Mutations in a nanobody against Rap guanine nucleotide exchange factor 6

The surface covered by this nanobody was a patch of strands and loops on Rap guanine nucleotide exchange factor 6 from Protostomia, where nonpolar side chains lay alongside serines and a few charged residues. All structures and effects on binding described here were a model's predictions, presumably reasonable but never measured.

Target sequence, possibly one domain of the protein: MARASERHFLHCLKKHIPQRTADDLDIIYAYLRGLEALSSLREPALRAICKNVRYEFHDANDILYCRGEISSCWYILLTGSVFIDGSMFLPRSSFGKRTAGCARRPNECLILEPSEMIVVSL

Starting nanobody sequence: DVQLVESGGGLVQPGGSLRLSCAASGRIFSIFLMGWFRQAPGKEREFIGAILWDDGRAYYALSEYGRFTISRDNSKNTLYLQMNSLRPEDTAVYYCAAMEGPVAIDDGNFDYWGQGTLVTVSS

Predicted complex (target, then binder):
Amino acid sequence: MARASERHFLHCLKKHIPQRTADDLDIIYAYLRGLEALSSLREPALRAICKNVRYEFHDANDILYCRGEISSCWYILLTGSVFIDGSMFLPRSSFGKRTAGCARRPNECLILEPSEMIVVSL
Amino acid sequence: DVQLVESGGGLVQPGGSLRLSCAASGRIFSIFLMGWFRQAPGKEREFIGAILWDDGRAYYALSEYGRFTISRDNSKNTLYLQMNSLRPEDTAVYYCAAMEGPVAIDDGNFDYWGQGTLVTVSS
């Protein structure tokens, strides 16, 4: 997380969402366009995501979400690691997307170490 | 494609140490993650740990208690597993594996596997 473009992206991402300018959205778009987890999205869909995407930080041993909670977002991991249903997720991977026919979290998500993530609203 | 060749297995006494190597060749620039698994006789394959190939950060299975260390040598495209304080229950075939996409750590998500190297821990 040492590159200047990443710091600029994070600065824009951390702004209060209604205060994002058109320039902020372009910076967010440029960064998100390069992520594998979003690579299948066409420009209009990705720009729509940029309007509400946010940043979260969580400490080791936090439970990010519990089994049975309504799924309102999914995540792309920037740093750290998380554990879901016997599987570890590492930086650049994504998790928490809805499965077909299920609006609720099928498993809890445990934060294994201090972790930063991008949060994509449904 | 990527080819993975493990070496360094053999017979070692309880309490001993052993370092396994995995030499990678081919399209190694496409690798996201490399890691180690093991399979003891009659048991399911078990994740030990992995390294993110771009930054060298190691991640270990939750059951791992610090006897094993994963490292790499980028100049040789080689992954290492240093095993210390070995016990008879560490006897297994050890596999090197590599993953191209940034997906969860699970056997089915690793694209390339070595043939394995046998480690036997006995007195």

Residues were numbered sequentially along each chain, without an antibody numbering scheme. At the start, the nanobody's Leu33, Leu52, Tyr59 and Ile105, drawn from all three binding loops (CDRs), gathered around target Leu90. Its Asp54 and Arg57 formed salt bridges with target Arg92 and Glu113, respectively.

The first design carried Ile105Val in CDR3. The isoleucine had rested against target Met88 and Leu90, with its backbone hydrogen-bonded to that of Met88. Computed binding went up sharply, and this became the best design so far. Valine made the same contacts, so they did not explain the gain. Being one carbon smaller but still nonpolar, it may have fitted more easily beside the paired backbones.

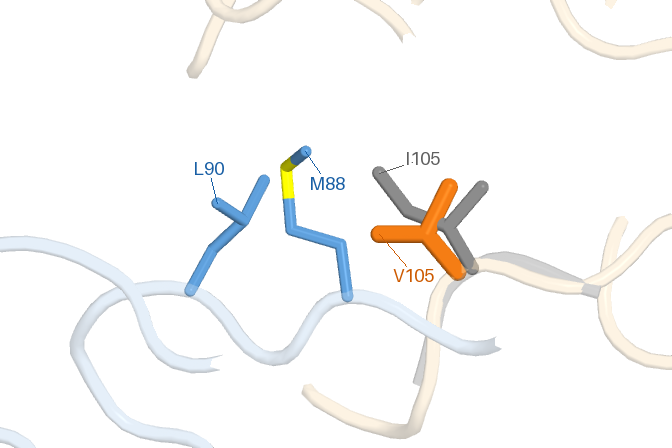
Ile105Val is shown with the old side chain in gray, the new one in orange, and target Met88 and Leu90 in blue. The close-ups each come from a single predicted structure, whose polar contacts are dashed; the text follows the consensus of the predictions, so the two can differ.

With Val105 in place, Phe32Lys replaced a CDR1 ring that lay against target Arg92. By the model, this design was far less likely to bind, and it was dropped. The nanobody could not be placed reliably on the target. Plausibly, the arginine had lost a flat surface to lie on and gained a repelling positive neighbor.

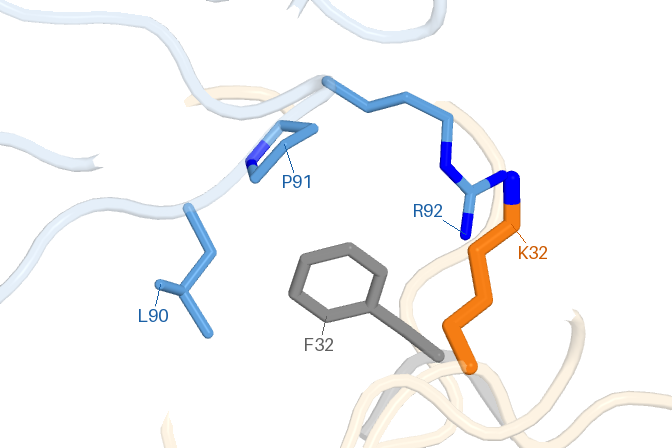
Phe32Lys is laid onto the earlier design's pose, beside target Leu90, Pro91 and Arg92.

Next door, Leu33Phe changed a nanobody side chain that touched target Leu90. The mutation was computed to be strongly unfavorable, so leucine stayed. No trustworthy pose emerged, although a rigid ring may simply have been too bulky for the space shared around Leu90.

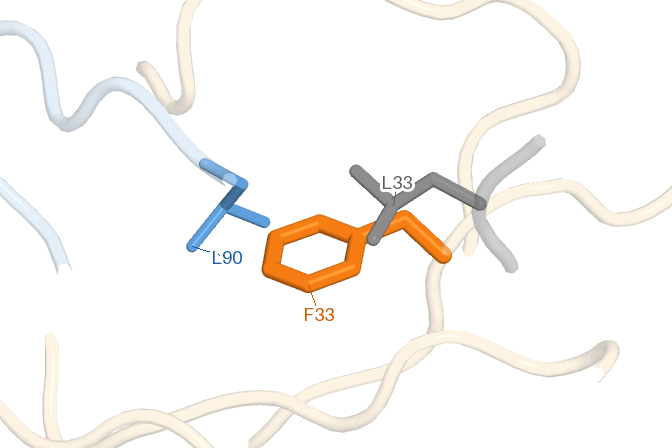
Leu33Phe is shown with target Leu90.

In CDR3, Ala104Thr altered a residue that sat against target Phe89. The design was far inferior by the score and was set aside. Its position on the target was uncertain. One possibility is that the larger, branched threonine disturbed the backbone pairing at neighboring Val105.

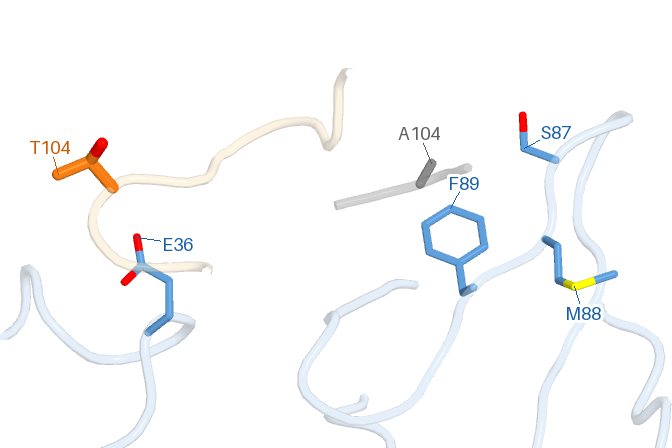
Ala104Thr is superimposed on the earlier design's pose, near target Glu36, Ser87, Met88 and Phe89.

Gly101Lys added a side chain at a CDR3 position that had no lasting contact with the target. Computed binding went up, and Lys101 joined Val105 in the best design so far. The lysine made no steady contact either, but the backbone of nanobody Pro102 gained a hydrogen bond to target Ser93. Glycine is unusually flexible, so replacing it may have helped indirectly by settling the loop.

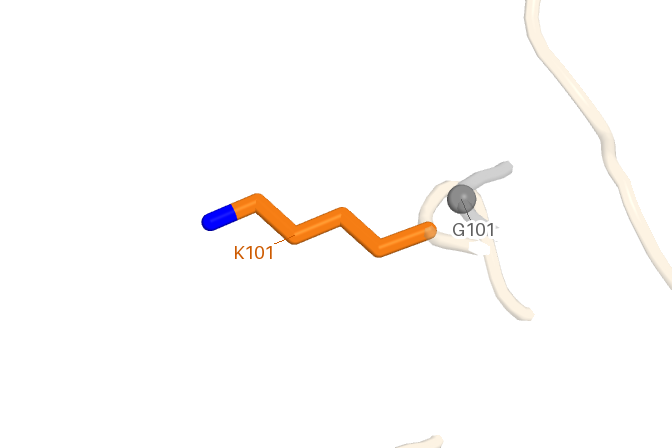
Gly101Lys is shown with no target residue close enough to draw.

Val105Leu returned to the nanobody residue that paired with the backbone of target Met88 and touched both Met88 and Leu90. Computed binding fell steeply, and valine was retained. Leucine kept those contacts, and nanobody Asp106 gained a hydrogen bond to target Ser87. However, nanobody Leu33 parted from Leu90, and Tyr59 from Met88. Leucine reaches farther than valine and branches farther out, so it may have pushed its neighbors off the patch.

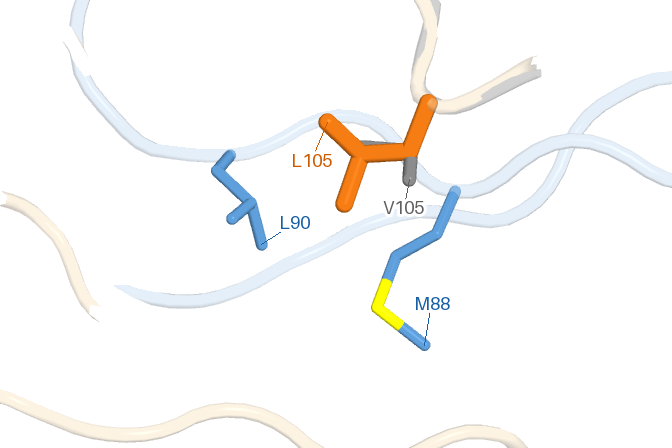
Val105Leu appears beside target Met88 and Leu90.

Phe32Tyr added a hydroxyl to the CDR1 ring that rested on target Arg92. This design was superior by the score, and Tyr32 was carried forward with Lys101 and Val105. Tyrosine kept the arginine contact and hydrogen-bonded to the backbone of target Leu90 and Pro91. That anchoring apparently outweighed the loss of nanobody Leu52's contact with Leu90 and of the hydrogen bond from Pro102 to target Ser93.

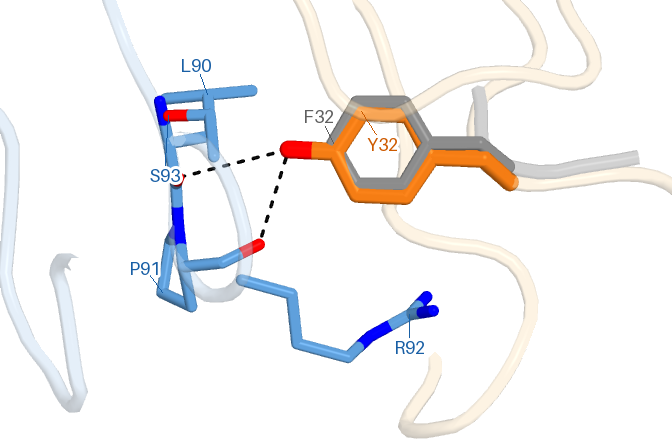
Phe32Tyr is shown with target Leu90, Pro91, Arg92 and Ser93.

Val105Thr exchanged a methyl group for a hydroxyl in the side chain lying against target Met88 and Leu90. The model rated this design much less likely to bind, and Val105 remained. No dependable pose was found. Since threonine has nearly the shape of valine, the likely cost was burying a polar group against nonpolar side chains.

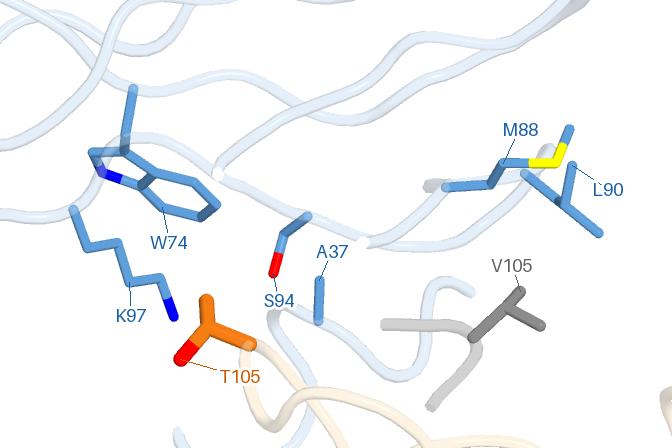
Val105Thr is laid onto the earlier design's pose, among target Ala37, Trp74, Met88, Leu90, Ser94 and Lys97.

Pro102Thr replaced the CDR3 proline that touched target Glu36, Arg92 and Ser93. It was computed to be unfavorable and was not kept. Threonine still touched Arg92 and Ser93 and added hydrogen bonds to Glu36 and the Arg92 backbone, while nanobody Tyr59 reached target Pro91. These gains did not explain the decline. Proline's ring restricts the backbone, which may have been worth more than hydrogen bonds that compete with water.

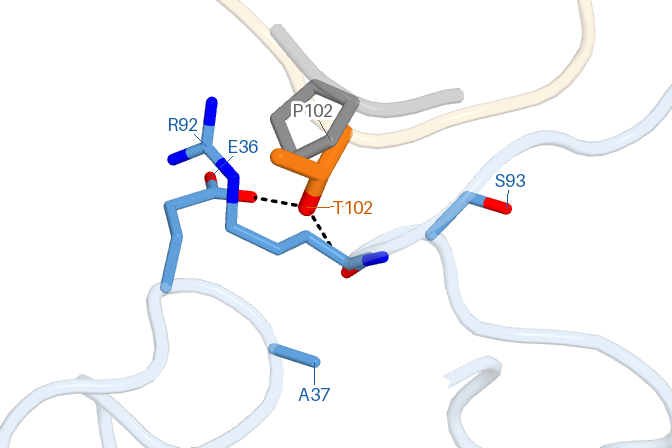
Pro102Thr appears with target Glu36, Ala37, Arg92 and Ser93.

In CDR2, Asp54Glu lengthened the acidic side chain paired with target Arg92. Computed binding was essentially unchanged, so the best design so far kept aspartate. Glutamate formed the same salt bridge, suggesting that the pairing could accommodate either length.

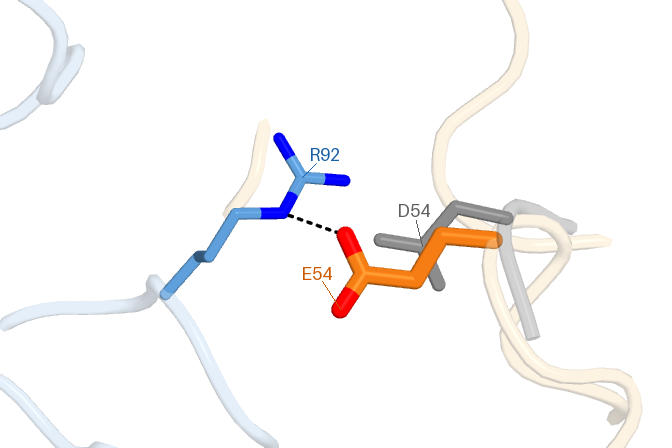
Asp54Glu is shown with target Arg92.

Arg57Lys changed the CDR2 partner in the salt bridge with target Glu113. By the score the design was about level, and arginine stayed. Lysine preserved the bridge, so nothing particular to arginine seemed necessary there.

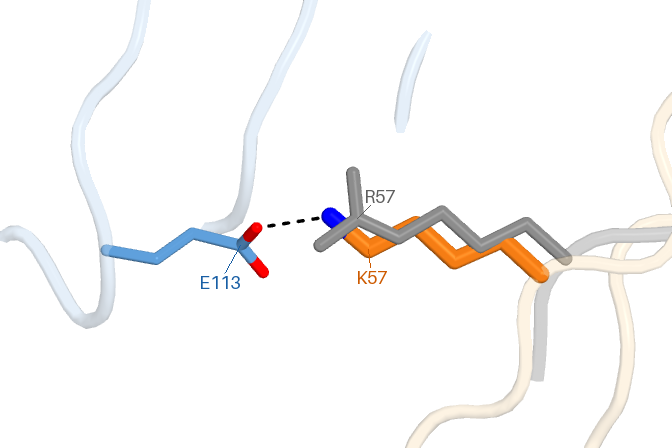
Arg57Lys is shown with target Glu113.

Glu100Leu put a nonpolar residue in place of a CDR3 glutamate that had no steady partner on the target. The mutation was computed to be roughly neutral and was not adopted. Leucine found no partner either, which probably explained why the change in chemistry mattered so little.

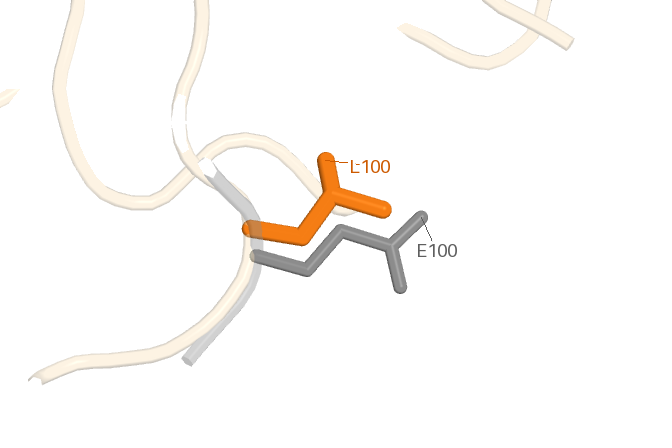
Glu100Leu appears with no target residue near enough to draw.

Arg57Leu removed the nanobody's positive charge opposite target Glu113. By the model, this design was about as likely to bind as the best design so far, which again kept Arg57. The salt bridge was gone, and leucine made no lasting contact. The bridge had presumably contributed little, as often happens when charged groups are equally well satisfied by water.

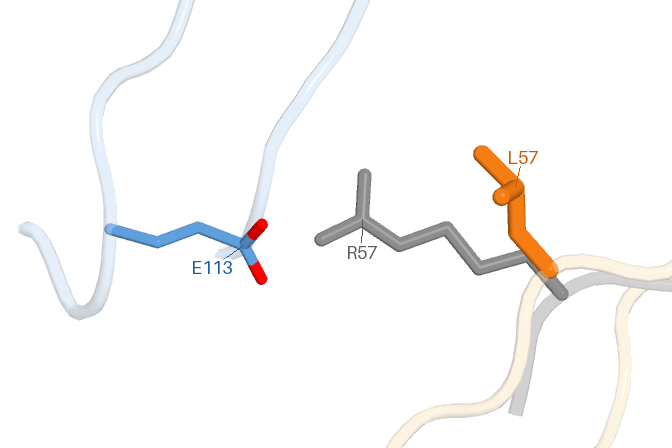
Arg57Leu appears with target Glu113.

Tyr32Ile replaced the CDR1 residue that lay on target Arg92 and hydrogen-bonded to the backbone of Leu90 and Pro91. Computed binding went far down, and tyrosine was kept. Isoleucine still touched Arg92 but could not make those hydrogen bonds. Elsewhere in the nanobody, Tyr59 shifted from target Ser81 to Gly80 and Pro91, Arg57 lost its salt bridge, and Asp106 bonded to target Ser87. Without the ring and its hydroxyl, the nanobody seemed to sit differently.

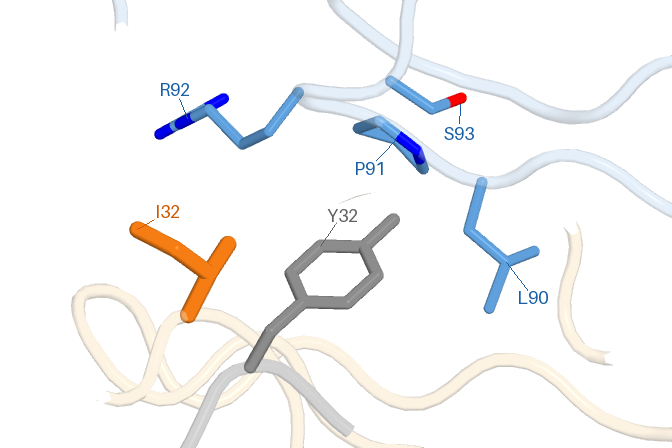
Tyr32Ile is shown beside target Leu90, Pro91, Arg92 and Ser93.

Pro102Arg introduced a long, positive side chain where proline met target Glu36, Arg92 and Ser93. The result was inferior by the score, so proline stayed. Arginine kept those contacts and formed a salt bridge with Glu36, and nanobody Tyr59 again reached target Pro91. The new charge also lay close to the like charge of Arg92. Repulsion may have contributed, but the decline with uncharged threonine pointed to lost rigidity as a shared cause.

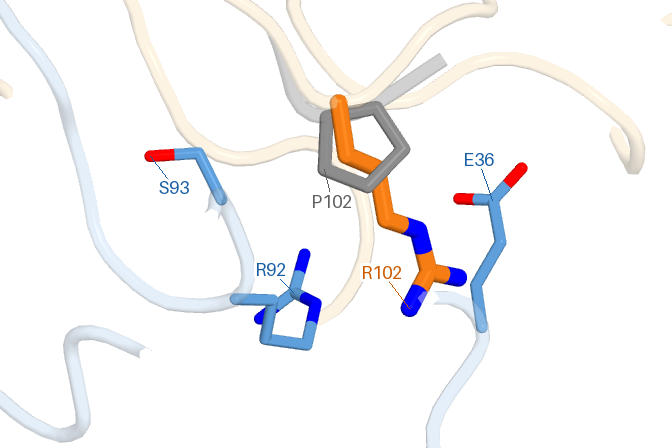
Pro102Arg is shown with target Glu36, Arg92 and Ser93.

Tyr32Gln substituted a flexible amide for the ring that covered target Arg92 and bonded through its hydroxyl to the nearby backbone. The mutation was computed to be highly unfavorable and was discarded. Glutamine only grazed target Glu36 and Arg92. Nanobody Lys101 took over the Glu36 contact from Pro102, Tyr59 traded target Ser81 for Pro91, and Asp106 bonded to target Ser87. A polar group apparently achieved little here without a ring to position it.

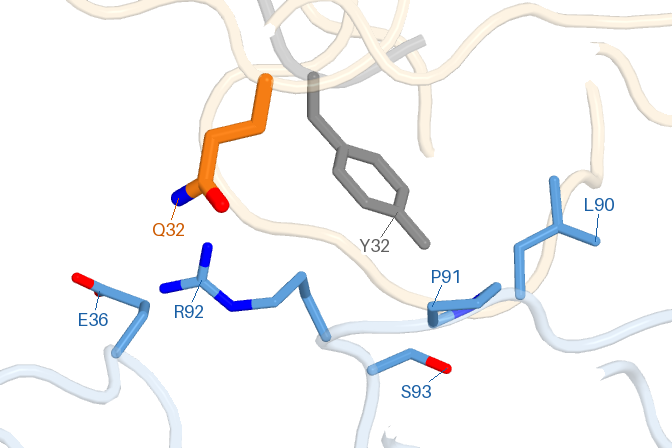
Tyr32Gln appears with target Glu36, Leu90, Pro91, Arg92 and Ser93.

The best design overall combined Phe32Tyr, Gly101Lys and Ile105Val. It was far superior to the start by the score, and its interface was predicted with confidence.

Final nanobody sequence: DVQLVESGGGLVQPGGSLRLSCAASGRIFSIYLMGWFRQAPGKEREFIGAILWDDGRAYYALSEYGRFTISRDNSKNTLYLQMNSLRPEDTAVYYCAAMEKPVAVDDGNFDYWGQGTLVTVSS

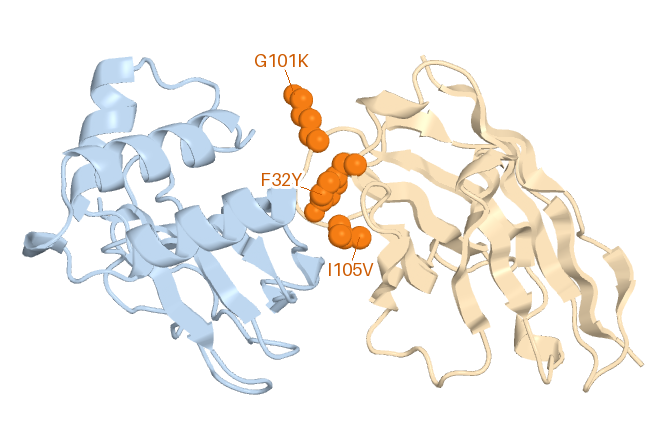
The whole final complex is shown with the target in pale blue, the nanobody in pale orange, and the side chains from Phe32Tyr, Gly101Lys and Ile105Val as orange spheres.

The predictions favored a binder that fitted closely along the target from Met88 to Ser93. Binder position 105 did best with a compact, nonpolar valine against Met88 and Leu90. Position 32 did best with tyrosine, which offered a ring to Arg92 and a hydroxyl to the target backbone. Among the residues tried, the model also preferred leucine at 33, a small alanine at 104, a rigid proline at 102 and lysine over glycine at 101. Binder Leu52, Tyr59 and framework Leu62 completed the packing but were never varied.

Predicted binding was tolerant of either acid at position 54 and of losing the charge at 57 or 100. It argued against extra bulk at 33, 104 or 105, a polar side chain at 105, removing the ring at 32, and giving up Pro102 for additional polar contacts.